Side-chain changes in an antibody against an archaeal ArsR-type protein

The target was an archaeal HTH arsR-type domain-containing protein, or possibly one domain of it: MLTLSFSTLPELARLLSLLGNEQRLAVLGAITVEEKYAREIAEELGISRPLAAIYLRQLEKLGLAEGASLTSDEPPYLRRYYRAVPFEVVLNLDVITSLKRSKDETG

The starting binder was an antibody Fv, numbered sequentially along each chain: VH: QVQLVQSGAEVKKPGSSVKVSCKASGGSFNDYFIHWVRQAPGQGLEYLGYIPTEYGNTNYNEKFKGRVTITADKSTSTAYMELSSLRSEDTAVYYCARSPIGGPGFYLDYWGQGTMVTVSS VL: DVVMTQSPLSLPVTLGQPASISCRSSQSLLGGFGINRLYWFQQRPGQSPRRLIYKASTRASGVPDRFSGSGSGTDFTLKISRVEAEDVGVYYCMQSVKMPLTFGQGTKLEIK

The site had a largely basic face, where target Arg14, Arg57 and Lys61, together with Leu18 and Leu62, met the heavy-chain loops. The target's N-terminal segment ran alongside CDR-H2, while its strand residues, including Glu66, Tyr81 and Arg83, faced the light chain. All structures, and all gains, losses and ties in binding, were computed rather than measured.

The first variant carried light-chain Phe33→Met in CDR-L1, where the ring had rested against target Glu35, Leu70 and Tyr81. With this mutation, predicted binding held about steady. Methionine kept Leu70 and Tyr81 and reached target Tyr37, while heavy-chain Asp73 gained a salt bridge to target Lys103. A flexible hydrophobic group seemed an adequate substitute here, but the starting design remained the current lead.

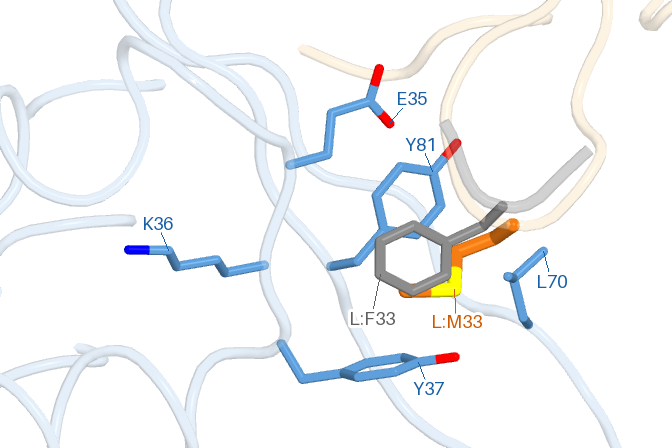
Light-chain Phe33→Met near target Glu35, Leu70 and Tyr81, with the old side chain gray, the new one orange and target residues blue. The close-ups each come from a single predicted structure, whose polar contacts are dashed; the text goes by what most predictions agree on, which may be fewer bonds.

Light-chain Arg37→Tyr, also in CDR-L1, replaced an arginine that paired with target Glu66 but lay against the like-charged target Arg83. The variant's predicted affinity came out ahead of the current lead's. Tyrosine hydrogen-bonded to Glu66, so it probably kept a polar link while relieving repulsion. The mutation was carried forward.

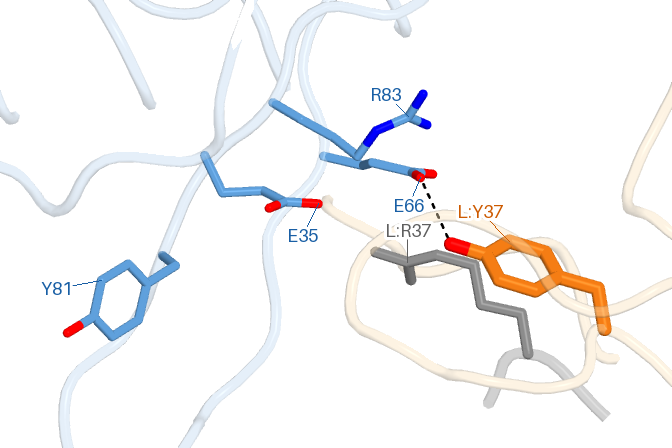
Light-chain Arg37→Tyr with target Glu66 and Arg83.

Heavy-chain Ile101→Val shortened a CDR-H3 side chain lying against target Glu60 and Lys61. When it was applied, computed binding went up, and valine joined the current lead. It touched the same residues, so the contacts did not explain the gain, though the smaller branched group may have fitted more easily.

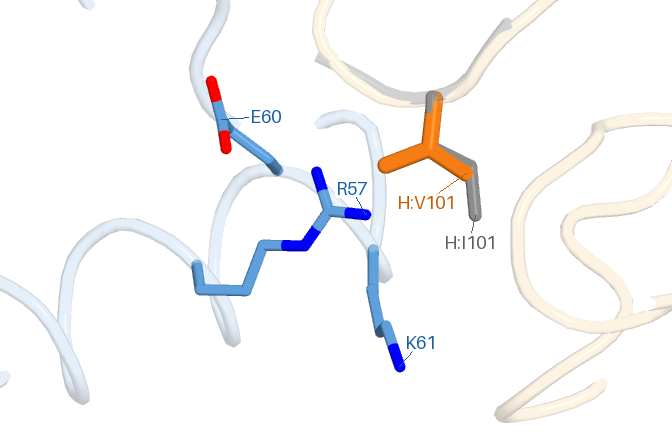
Heavy-chain Ile101→Val beside target Arg57, Glu60 and Lys61.

Heavy-chain Pro52→Asn changed a CDR-H2 residue that only grazed target Lys61 and Leu62. The modelled strength of the interaction was essentially undisturbed. Asparagine hydrogen-bonded to the backbone of both, but heavy-chain Phe33 and Glu54 lost their packing against Lys61, and heavy-chain Asp31 switched its salt bridge from target Arg57 to Lys61. Gains and losses apparently cancelled, and proline stayed.

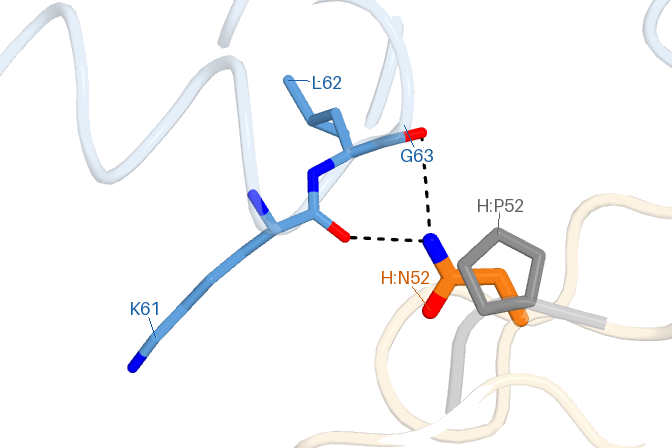
Heavy-chain Pro52→Asn with target Lys61, Leu62 and Gly63.

Heavy-chain Asp31→Arg reversed the charge of the CDR-H1 residue that formed a salt bridge with target Arg57. The prediction was for much looser binding, and the antibody could not be placed reliably. The likely cause was that attraction to this basic patch had become repulsion.

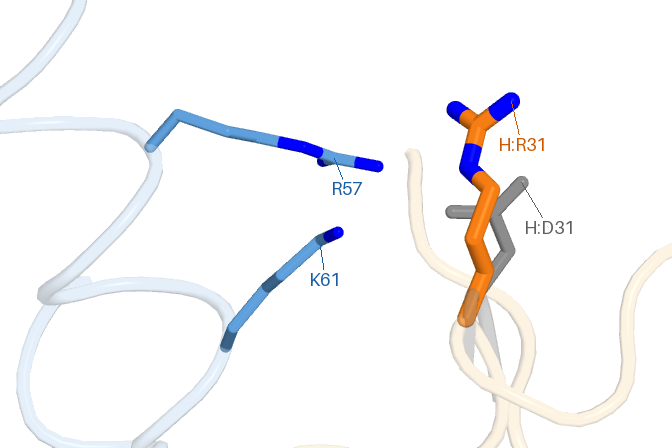
Heavy-chain Asp31→Arg, overlaid on the earlier pose, near target Arg57 and Lys61.

Heavy-chain Tyr55→Asn removed a CDR-H2 ring nestled among target Arg14, Leu18, Lys61 and Leu62. Set against the current lead, its computed affinity fell far behind, with no dependable bound structure. A small amide presumably could not cover the leucines and the aliphatic stems of the basic residues as the ring had.

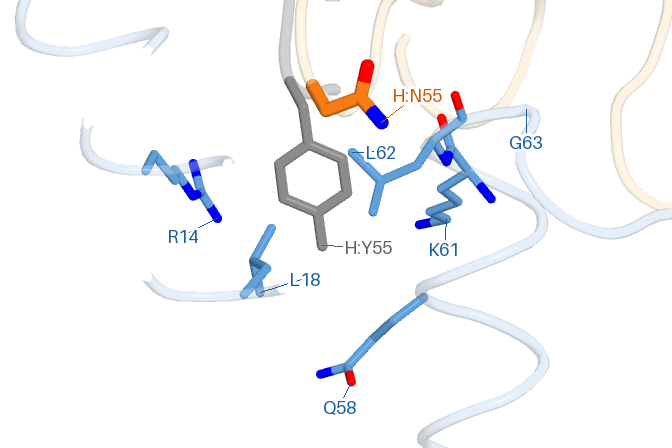
Heavy-chain Tyr55→Asn, overlaid on the earlier pose, among target Arg14, Leu18, Lys61 and Leu62.

Heavy-chain Val101→Lys put a long, charged side chain where valine contacted target Glu60 and Lys61. Predicted binding went down sharply, and the binding geometry was uncertain. Although lysine might have paired with Glu60, its charge probably sat poorly near target Lys61 and Arg57, at a position that seemed to prefer something compact and nonpolar.

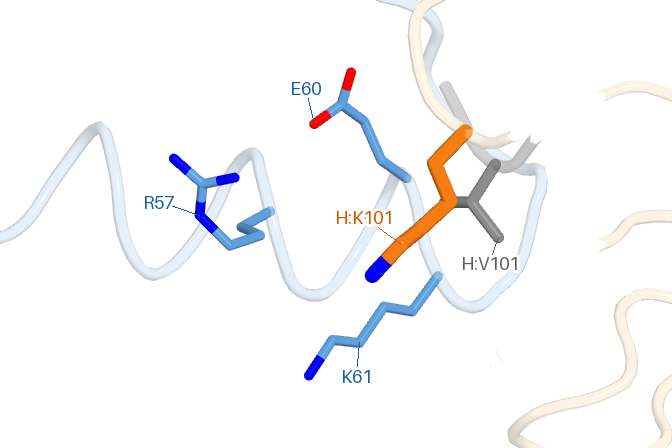
Heavy-chain Val101→Lys with target Arg57, Glu60 and Lys61.

The next variant combined heavy-chain Tyr55→Phe with light-chain Phe33→Met. The tyrosine lay against target Arg14, Leu18, Lys61 and Leu62, while light-chain Phe33 by now spanned target Glu35, Glu66 to Ala68, and Tyr81 to Arg83. Together the mutations undermined the predicted interaction. Heavy-chain Phe55 kept the tyrosine's neighbours, but methionine lost Glu66 and Tyr82. That thinner packing may explain why a previously tolerated methionine now featured in a weaker design, although the missing hydroxyl could also have contributed.

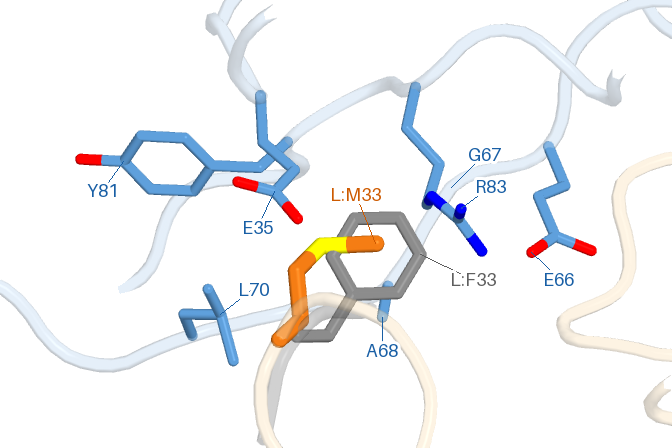
Light-chain Phe33→Met with target Glu35, Glu66, Tyr81 and Arg83.

Heavy-chain Glu54→Trp replaced a CDR-H2 acid that formed a salt bridge with target Arg14 and leaned on target Lys61. Introducing it gave far looser computed binding and no trustworthy model of the complex. Loss of the charge pair, the bulk of the indole, or both could have been responsible.

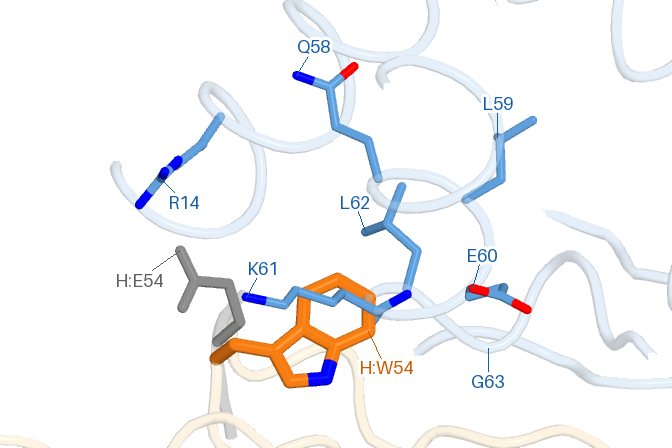
Heavy-chain Glu54→Trp, overlaid on the earlier pose, near target Arg14 and Lys61.

Heavy-chain Asn57→Asp altered a CDR-H2 amide that touched target Phe6 and hydrogen-bonded to the backbone of target Leu62. Its expected affinity came out far behind the current lead's, and no clear docking emerged. Aspartate has nearly the same shape but lacks the amide's hydrogen-bond donor, so it probably lost that bond and brought a charge into nonpolar surroundings.

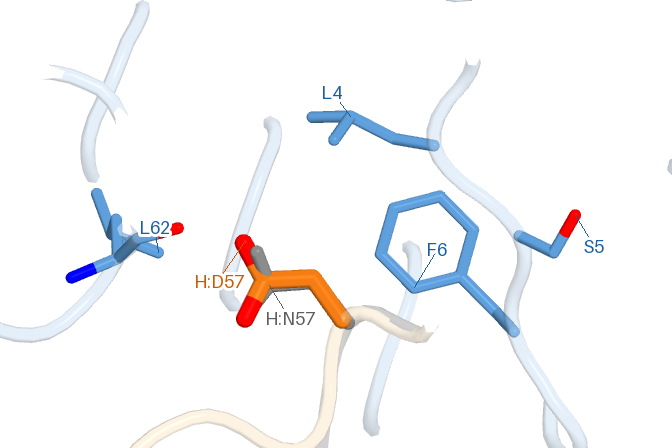
Heavy-chain Asn57→Asp, overlaid on the earlier pose, beside target Phe6 and Leu62.

Heavy-chain Tyr55→Trp was paired with light-chain Phe33→Ile, enlarging the ring beside target Leu18 and Leu62 and removing the one across the target's strands. Modelled binding dropped steeply, leaving no reliable contacts to inspect. Crowding at the first position and lost coverage at the second were both plausible, and this variant could not separate them.

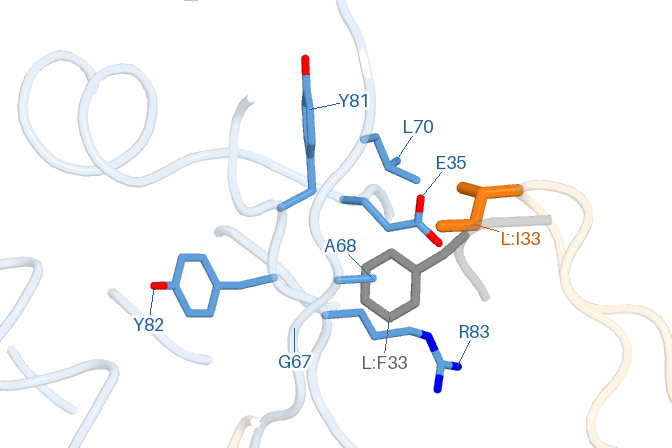
Light-chain Phe33→Ile, overlaid on the earlier pose, with target Glu35, Tyr81 and Arg83.

Heavy-chain Tyr50→Gly and Thr58→Asn came together in CDR-H2. Tyr50 only brushed target Leu2, whereas Thr58 hydrogen-bonded to the backbone of target Ser5. With this pair, the computed interaction was badly undermined. The antibody adopted a different pose, in which Gly50 had no consistent partner and Asn58 just reached target Glu44. The tyrosine may have supported the loop's shape, or the threonine its alignment, but neither mutation was tested alone.

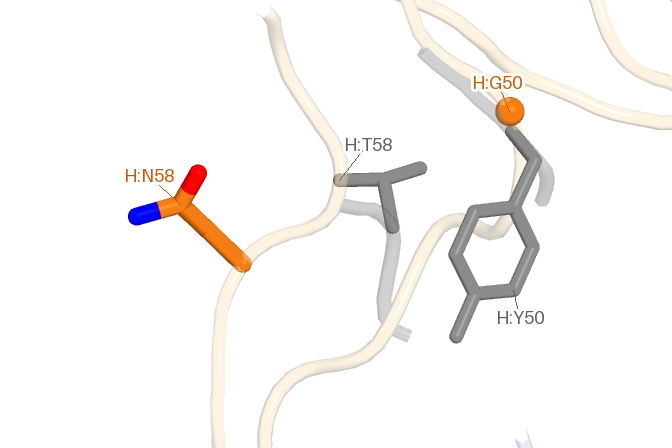
Heavy-chain Tyr50→Gly and Thr58→Asn, with the old binder overlaid on the new pose and no target residue near enough to draw.

Heavy-chain Tyr55→Trp was then combined with heavy-chain Pro104→Ile. The tyrosine occupied its patch around target Leu62, and the CDR-H3 proline rested on target Ala68. Much looser binding was predicted, without a settled placement. Both tryptophan variants had now fared poorly, which suggested a size limit at position 55, although each carried a second mutation that might have done the damage.

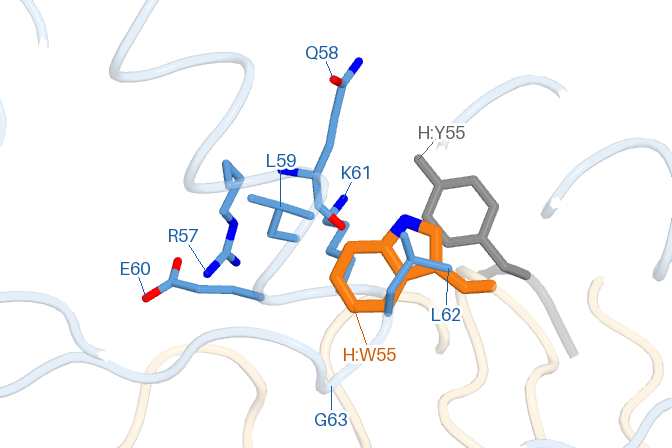
Heavy-chain Tyr55→Trp, overlaid on the earlier pose, near target Gln58, Lys61 and Leu62.

Heavy-chain Asn30→Ser in CDR-H1 and light-chain Ile35→Leu in CDR-L1 changed residues at the rim, in faint contact with target Lys61 and Ala68 respectively. Predicted affinity came out ahead, and both mutations entered the current lead. The new residues made equally faint contacts, but heavy-chain Val101 gained packing against target Arg57. A small settling of the loops may have helped, though neither mutation could be credited individually.

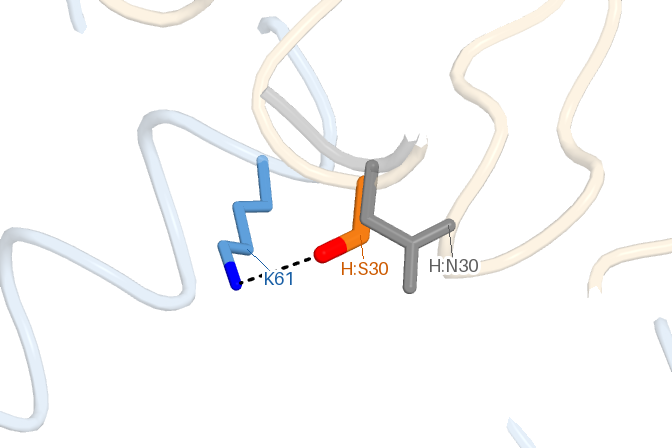
Heavy-chain Asn30→Ser beside target Lys61.

Heavy-chain Pro104→Asn exchanged the ring resting on target Ala68 for a polar side chain. When it was applied, computed binding went down. Asparagine made a hydrogen bond to the backbone of target Gly67, which apparently did not repay the loss of proline's packing and rigidity. Proline was retained.

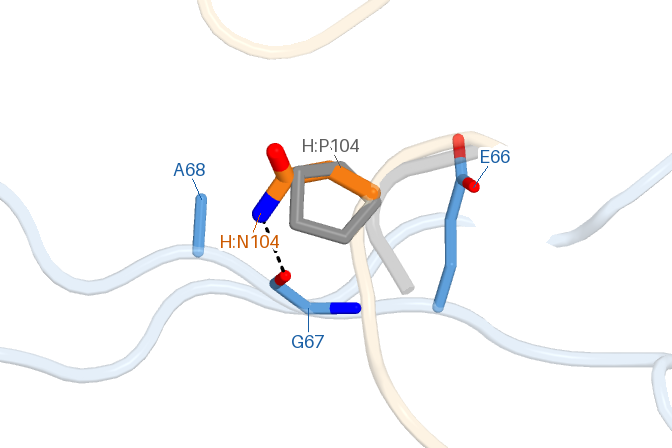
Heavy-chain Pro104→Asn with target Glu66, Gly67 and Ala68.

Heavy-chain Tyr55→Phe and Thr58→Ala trimmed the ring beside target Arg14 and Leu62 and the threonine bonded to target Ser5. The predicted strength of the interaction was about unchanged, so the current lead stood. Phe55 lay against target Leu18, Lys61 and Leu62, and its backbone hydrogen-bonded to Arg14, while Ala58 scarcely reached Ser5. Heavy-chain Glu54 lost its bonds to Arg14, and heavy-chain Asn59 its bond to target Thr3. The contacts did not explain why these losses cost so little, but the result suggested that the ring at position 55 mattered more than its hydroxyl.

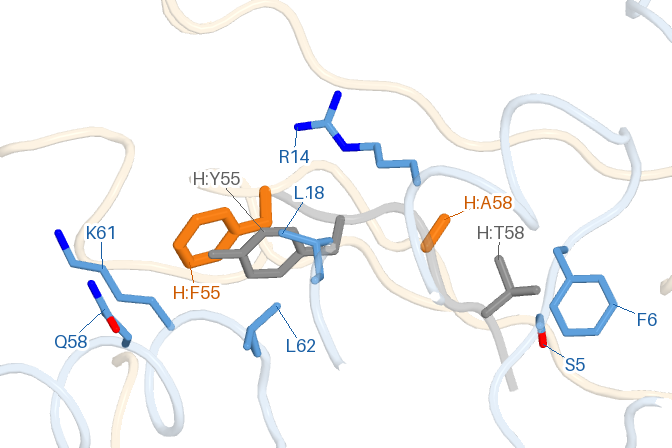
Heavy-chain Tyr55→Phe and Thr58→Ala with target Ser5, Arg14, Leu18 and Leu62.

Heavy-chain Asn57→Asp was tried again in the updated lead, where asparagine touched target Phe6 and Leu62 and still bonded to the latter's backbone. Predicted binding was again far looser, with no credible bound arrangement. The same result in both backgrounds strengthened the inference that this spot needed a neutral hydrogen-bond donor.

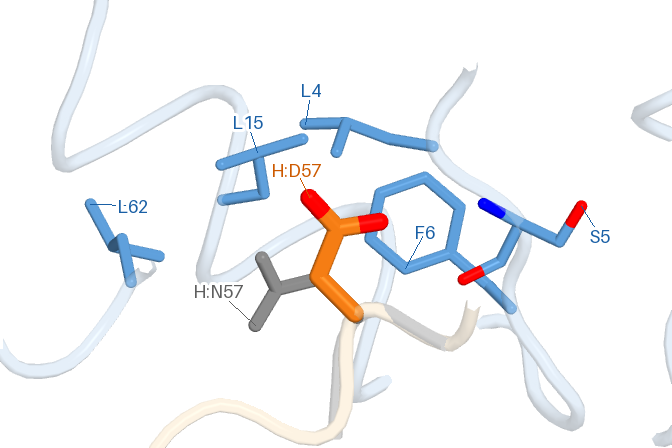
Heavy-chain Asn57→Asp, overlaid on the earlier pose, near target Phe6, Leu15 and Leu62.

Heavy-chain Glu54→Tyr replaced the residue that held target Arg14 through a salt bridge and a backbone hydrogen bond, and also touched target Lys61. Its computed affinity came out far behind the current lead's. Tyrosine kept only the Lys61 contact. Packing was also lost between heavy-chain Asn57 and target Phe6, heavy-chain Val101 and target Arg57, and light-chain Tyr37 and target Glu66. As with tryptophan, a bulky aromatic in place of the acid seemed to unsettle the wider interface.

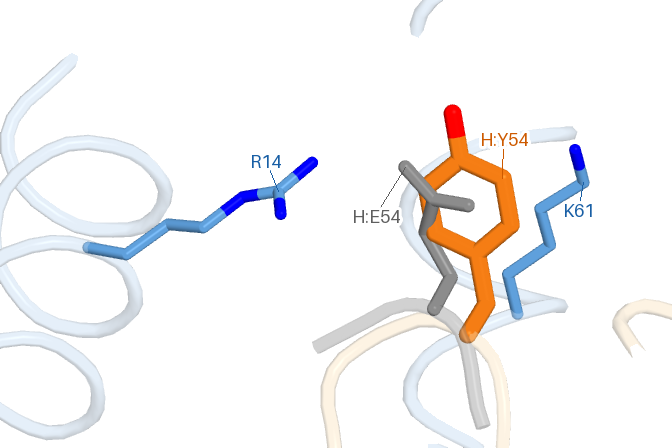
Heavy-chain Glu54→Tyr with target Arg14 and Lys61.

The best design overall carried heavy-chain Asn30→Ser and Ile101→Val with light-chain Ile35→Leu and Arg37→Tyr. It was predicted to bind far better than the start, through a confidently modelled interface.

Its sequence was: VH: QVQLVQSGAEVKKPGSSVKVSCKASGGSFSDYFIHWVRQAPGQGLEYLGYIPTEYGNTNYNEKFKGRVTITADKSTSTAYMELSSLRSEDTAVYYCARSPVGGPGFYLDYWGQGTMVTVSS VL: DVVMTQSPLSLPVTLGQPASISCRSSQSLLGGFGLNYLYWFQQRPGQSPRRLIYKASTRASGVPDRFSGSGSGTDFTLKISRVEAEDVGVYYCMQSVKMPLTFGQGTKLEIK

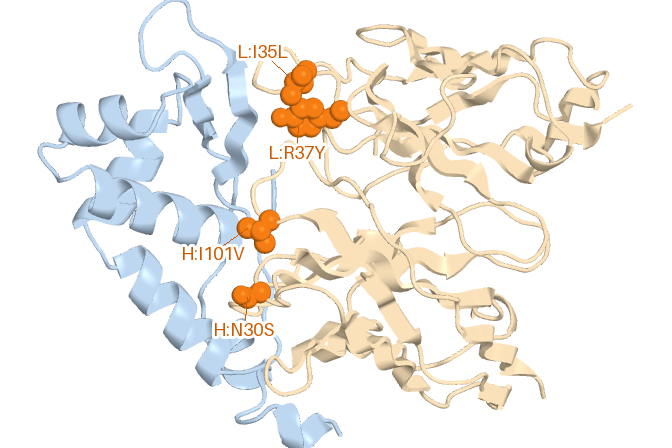
The whole final complex, with the target pale blue, the binder pale orange and side chains that differ from the start as orange spheres.

Taken together, the predictions favored acids at heavy-chain positions 31 and 54, facing target Arg57, Lys61 and Arg14. They favored a tyrosine-sized ring at heavy-chain 55, over target Leu18 and Leu62, and a neutral amide at heavy-chain 57 to bond with the Leu62 backbone. In CDR-H3 they preferred compact nonpolar residues, valine at 101 and proline at 104. Against the target's strands, they favored the broad packing of light-chain Phe33 and an uncharged hydrogen-bond donor, light-chain Tyr37, for target Glu66.

The predictions argued against positive charge at heavy-chain 31 or 101 or light-chain 37, all near basic target residues. On the heavy chain they also disfavored large aromatics at 54, a small polar residue or possibly tryptophan at 55, and an acid at 57. New hydrogen bonds from heavy-chain 52 and 104 brought no predicted gain when they came at the expense of existing packing.